Target, a Rap1a/Tai family immunity protein from the Burkholderia cepacia complex: MKRLLVSAMTATVCAQALAADGNELYGWLTSADPMTQMRALGYVQGVLDQDHFSGEAEKFLVAKGAPASPMKHVCRPNGQTGQQIVDIVRRELEQHPEDRTEPGAQIVWSAFVTAFPCRS

Starting design, a 70-residue minibinder: SPFALLSKRRLIRVMEVHVEHLRESGKDPELLRRAEAILDRLERNPDDDPADRQEGADIVQAIFRVLESN

Predicted starting complex, target first:
Amino acid sequence: MKRLLVSAMTATVCAQALAADGNELYGWLTSADPMTQMRALGYVQGVLDQDHFSGEAEKFLVAKGAPASPMKHVCRPNGQTGQQIVDIVRRELEQHPEDRTEPGAQIVWSAFVTAFPCRS
Amino acid sequence: SPFALLSKRRLIRVMEVHVEHLRESGKDPELLRRAEAILDRLERNPDDDPADRQEGADIVQAIFRVLESN
């Protein structure tokens, strides 16, 4: 009996770690609440920051002798505002409502890979 | 390759853009031929074949390598 109770409590805690999908992200992006809009901006910027960090990780590995292998895939022009990057994601979700059940990070990342590919 | 994590629909969209960039560059015509073949197969096949998706993902990564190395 005691083991069954502990298992139930553990399952509840784990469920809270689920990643946002496109429906949740779209709800944030279209909210009238400024705090919710800032949540959307933070989410989108976090995904883009991870792509930038991947480029720094590649440079580090190459400096240690690894063969070059591209890890950064988004190359945005200078001067994009937070509102502009949010607008890009909102438009993507509006144009492709069939994708809203997919993970938000995949939607954001692939939208920017498509819009701002690295071309050195 | 992070492209292997995308849905088939999103992979196809990424591939379409990058195949066109490879074509415009004139670099690596053999990679272009392979990329066009797998893209056509992904677009025509209604089933989600994991091997085809993996090949598409590997090809997108290879296109990035070609375009970023120059």

The site on the target ran from an acidic patch (E92, D99, E98 and E102), across a largely nonpolar helical surface around W109 and V113, to loops bearing P70, H73 and the C-terminal residues P117 to S120. The binder met it with its N-terminal loop, helix 1 and helix 3. All structures and outcomes described here were computed, and none was verified by experiment. Each candidate was made from the current lead, initially the starting design, and compared with it.

The substitution P2->V, in the binder's N-terminal loop, gave a poorer predicted binder. Valine rested against target W109 as proline had, but the backbone hydrogen bond to target Q106 shifted from binder L5 to S7. Proline restricts the backbone and may have helped hold the loop in shape.

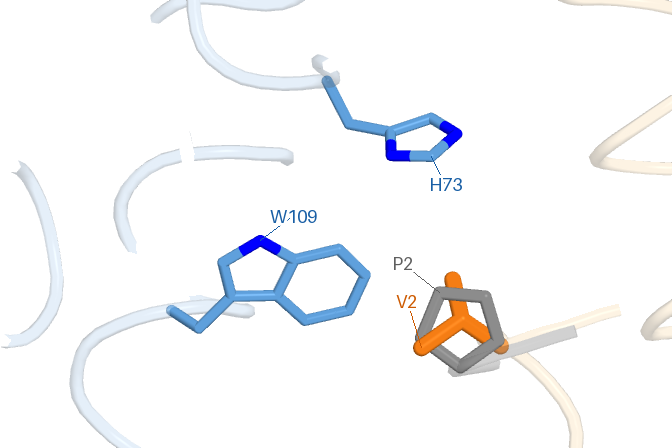
P2->V beside target H73 and W109, with the old side chain in gray, the new one in orange and target residues in blue. Only one of the repeated predictions is pictured each time, with dashes for its possible hydrogen bonds; some don't hold up in repeat predictions, and the text doesn't count them.

With V14->L in helix 1, the modelled interaction got weaker. Valine had only grazed target S110, V113 and T114, whereas leucine pressed against V113 and T114. Meanwhile binder Q61 lost its hydrogen bond to target H73, so the added bulk may have unsettled the fit elsewhere.

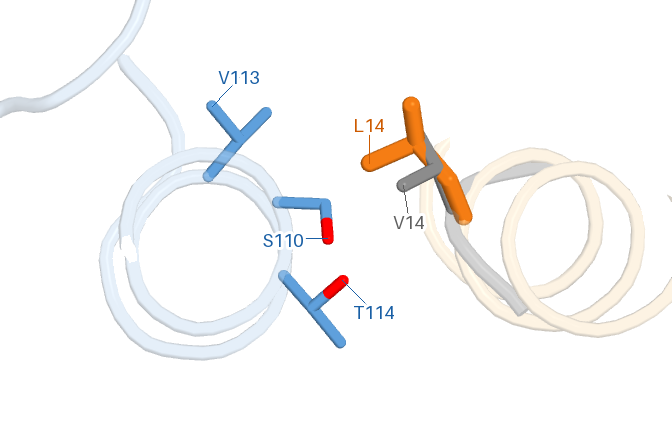
V14->L with target S110, V113 and T114.

Back in the loop, P2->I underperformed in silico. Isoleucine kept the contact with target W109, and the hydrogen bond to target Q106 again moved from binder L5 to S7. Both branched side chains thus caused the same shift, suggesting that proline's geometry mattered beyond its nonpolar surface.

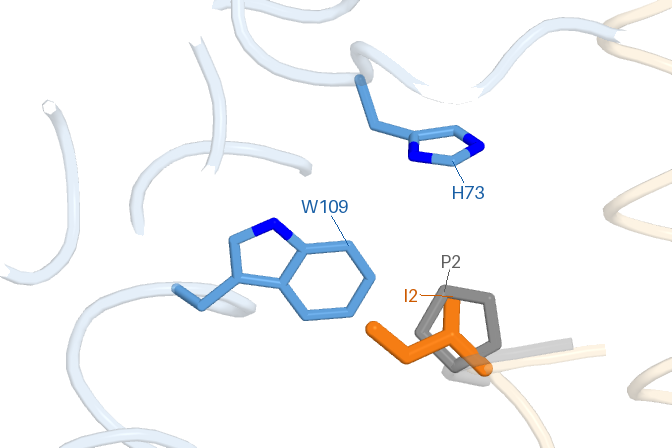
P2->I near target H73 and W109.

R9->K, in helix 1, was predicted to impair binding. Arginine had formed salt bridges with target D99 and E102 while lying against E98 and hydrogen bonding to its backbone. Lysine retained only the bridge to D99. Charge alone apparently could not replace the broad guanidinium group, which can engage several partners at once.

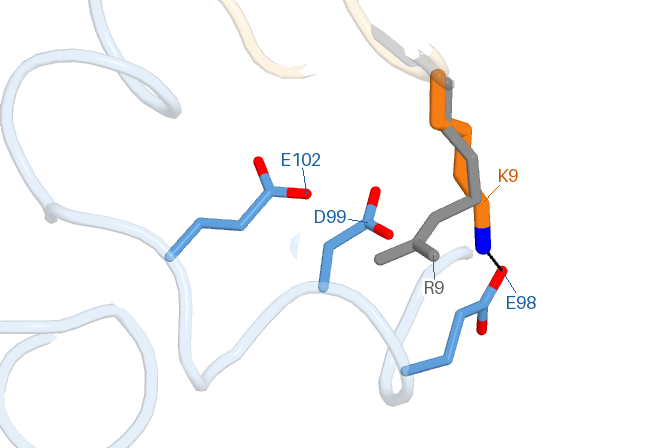
R9->K facing target E98, D99 and E102.

At the neighbouring position, R10->L made the modelled interface deteriorate. Leucine lay against target E102, Q106 and I107, but arginine's salt bridges to E92 and D99 and its hydrogen bond to S110 were gone. Nonpolar contact was probably poor compensation in such an acidic patch. The starting design remained the current lead.

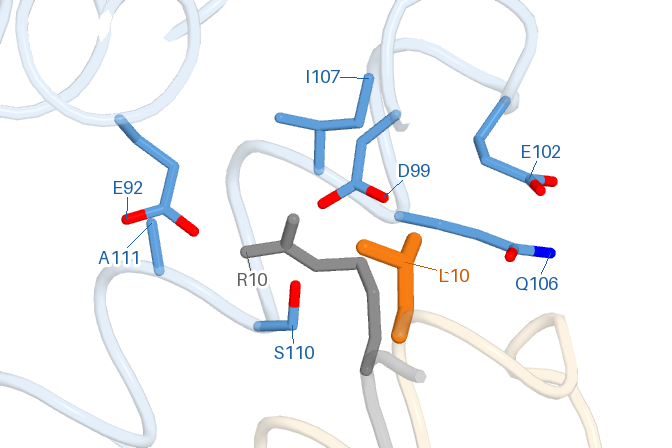
R10->L among target E92, D99, E102, Q106, I107 and S110.

The candidate with H21->R, farther along helix 1, was a better predicted binder and became the current lead. Histidine had leaned on target P117 and R119. Arginine stayed on P117 and hydrogen bonded to the backbone of C118, which its length plausibly allowed it to reach. In addition, binder H18 gained a hydrogen bond to the backbone of target V113, and binder F64 met target P117.

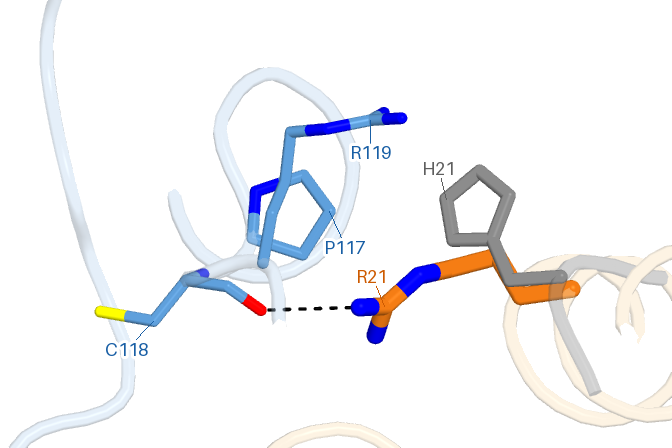
H21->R alongside target P117, C118 and R119.

Q61->F, in helix 3, made the modelled interaction much weaker. Glutamine had hydrogen bonded to target H73 and the backbone of P70, whereas phenylalanine merely rested on P70. The contacts that binder H18 and F64 had just gained also disappeared. This target loop seemed to need a polar partner at that position.

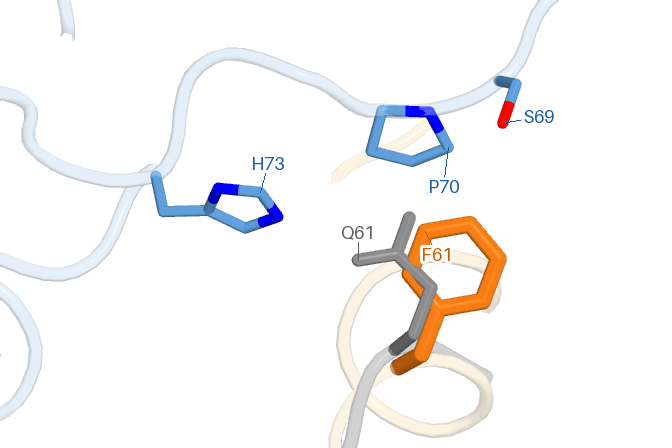
Q61->F with target S69, P70 and H73.

Near the end of helix 3, E68->D left predicted binding essentially unchanged and was not carried forward. Both acids touched target P70. Aspartate also reached target S120, but sat near the like charge of target E58, and these effects may have cancelled.

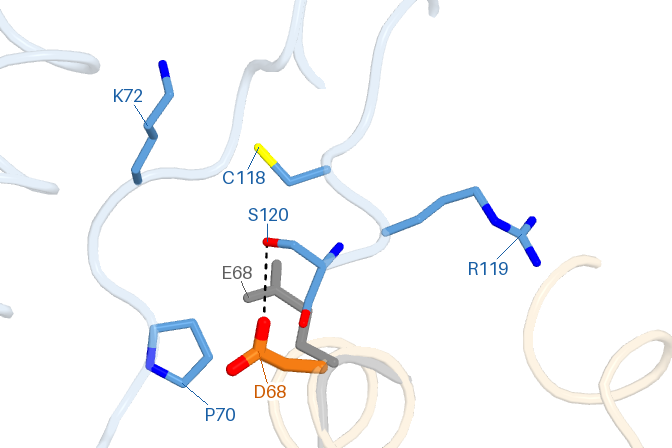
E68->D amid target P70, K72, C118, R119 and S120.

R9->Y, in helix 1, produced a far poorer predicted binder. Tyrosine still lay against target E98, but the hydrogen bond to that residue's backbone and the salt bridges to D99 and E102 were lost. The binder's loop also lost its hydrogen bond to target Q106. Together with the lysine result, this suggested that both the charge and the shape of arginine counted.

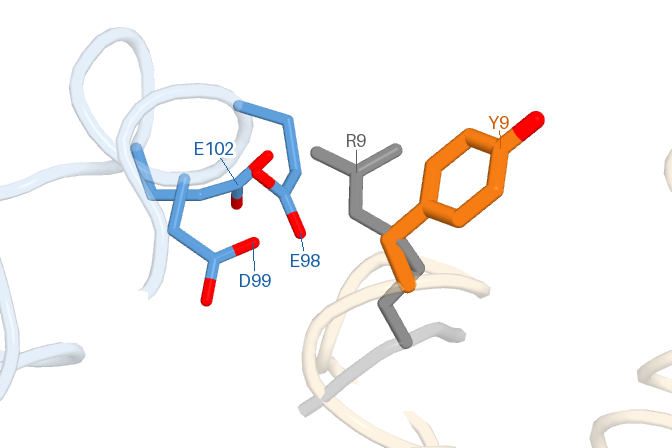
R9->Y facing target E98, D99 and E102.

The helix 1 substitution H18->I made no appreciable difference in silico, so histidine stayed. Isoleucine kept the contact with target P117 but neither touched V113 nor bonded to its backbone, and binder R21 lost its bond to target C118. Binder V14 did settle onto target T114, but the contacts did not clearly explain why the losses cost so little.

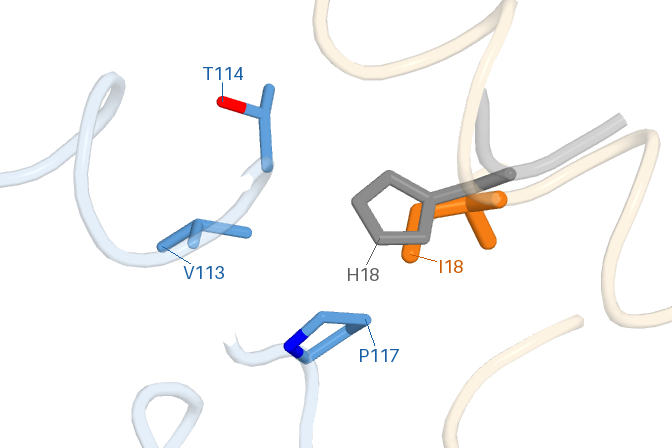
H18->I next to target V113, T114 and P117.

With E68->M in helix 3, the modelled interface improved, and this candidate, which also carried R21, became the current lead. Glutamate had contacted only target P70, while methionine extended across P70, C118 and R119. A flexible, uncharged side chain probably suited the space between these loops, even though binder F64 lost touch with P70.

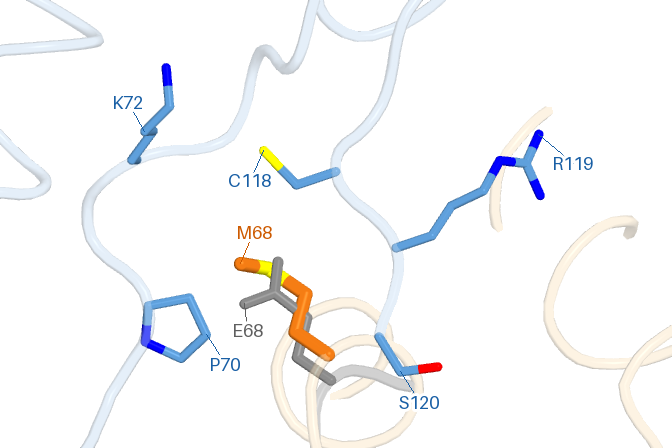
E68->M with target P70, K72, C118, R119 and S120.

L5->G, in the N-terminal loop, outperformed the current lead in silico and was kept along with R21 and M68. Leucine and glycine both engaged target Q106 through a backbone hydrogen bond, so the contacts did not account for the gain. Glycine may have let the loop adopt its bound shape with less strain.

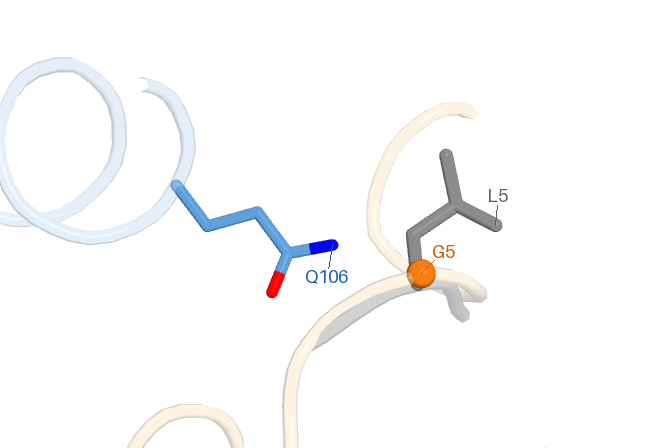
L5->G beside target Q106.

F64->I, in helix 3, weakened the modelled interaction. The phenyl ring had spanned target H73, V113 and P117, whereas isoleucine reached only P70. Binder F3 and H18 also came away from target V113, suggesting that the ring had supported a nonpolar cluster that a smaller, branched side chain could not maintain.

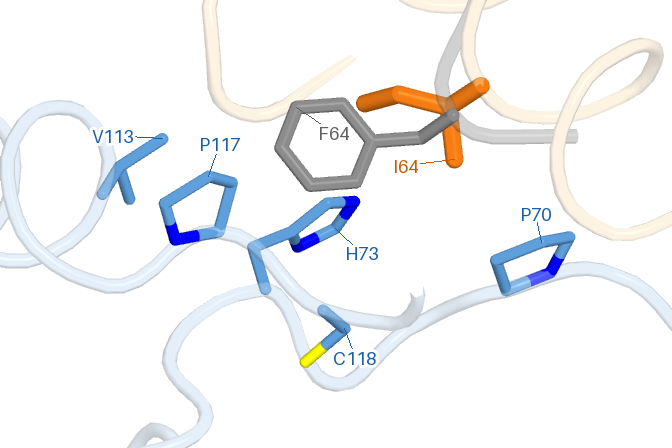
F64->I among target P70, H73, V113, P117 and C118.

M68->G, near the binder's C terminus, was predicted to impair binding. Methionine's close contacts with target P70, C118 and R119 gave way to a glancing approach to R119 and S120. Since glycine is also uncharged, methionine's advantage probably came at least partly from filling space, beyond simply removing an acid.

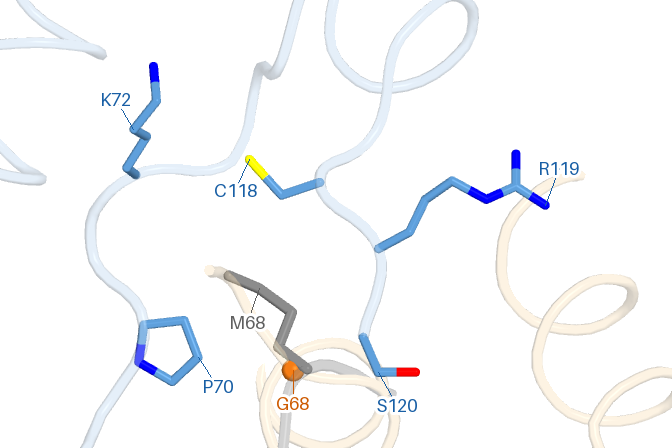
M68->G near target P70, K72, C118, R119 and S120.

After R21->W in helix 1, the modelled interface deteriorated sharply. Tryptophan lay on target P117 and R119, as the original histidine had, without arginine's hydrogen bond to the C118 backbone. Binder H18 lost its bond to target V113, and binder F64 left P117. Removing the like charge near target R119 and restoring that residue's salt bridge with binder E24 did not compensate, so the backbone bond and the fit around it appeared to matter more.

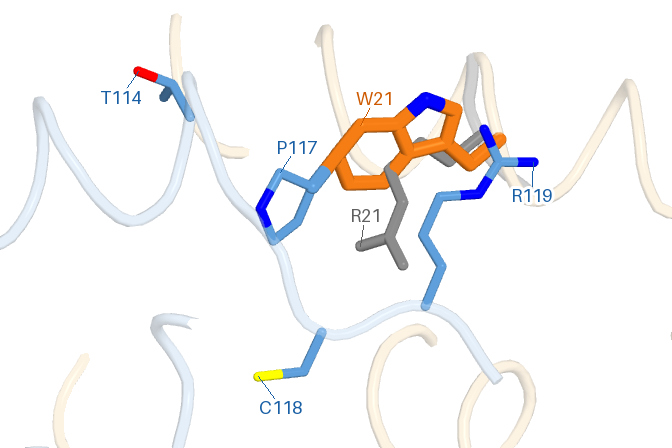
R21->W alongside target T114, P117, C118 and R119.

The candidate carrying F3->M in the N-terminal loop underperformed by a wide margin in silico. Phenylalanine had covered target H73, W109 and V113, but methionine missed V113. Binder H18 also lost its hold on target V113 and P117. The rigid aromatic ring likely seated the loop in a way that helped position helix 1.

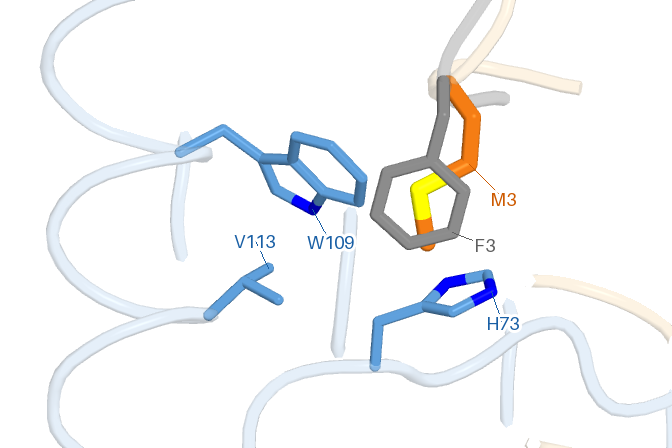
F3->M with target H73, W109 and V113.

The best design overall carried L5->G/H21->R/E68->M and was a far better predicted binder than the starting design, with a confidently modelled interface.

Final sequence: SPFAGLSKRRLIRVMEVHVERLRESGKDPELLRRAEAILDRLERNPDDDPADRQEGADIVQAIFRVLMSN

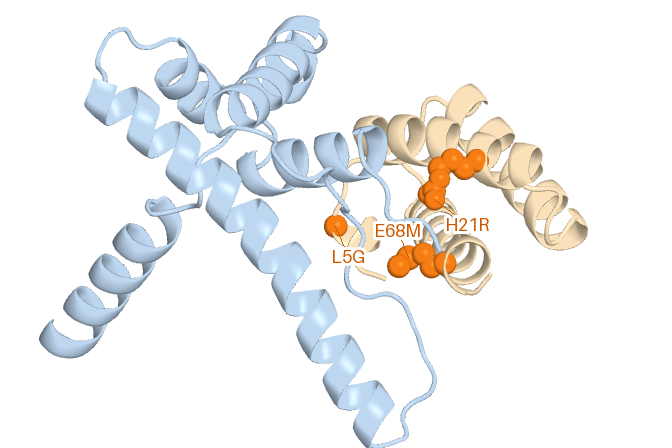
The whole final complex, with the target in pale blue, the binder in pale orange and the side chains changed by L5->G/H21->R/E68->M as orange spheres.

Taken together, the predictions favored arginines facing the target's acidic patch. Binder R9 did better than lysine or tyrosine, and R10 better than leucine, while R13, which was never varied, bridged to target E98 and D99. Over the surface formed by target H73, W109, V113 and P117, they favored phenylalanine at binder positions 3 and 64. The target's loops were best served by hydrogen bonding side chains, binder R21 and Q61, and by the long, nonpolar M68. In the binder's own loop, proline at 2 and glycine at 5 were preferred, probably for their effects on the backbone.

The predictions argued against removing charge from the arginines, replacing either phenylalanine with a nonaromatic side chain, putting bulky aromatics at binder positions 21 or 61, enlarging V14, or stripping the side chain from position 68. Position 18 was more forgiving, accepting histidine or isoleucine about equally.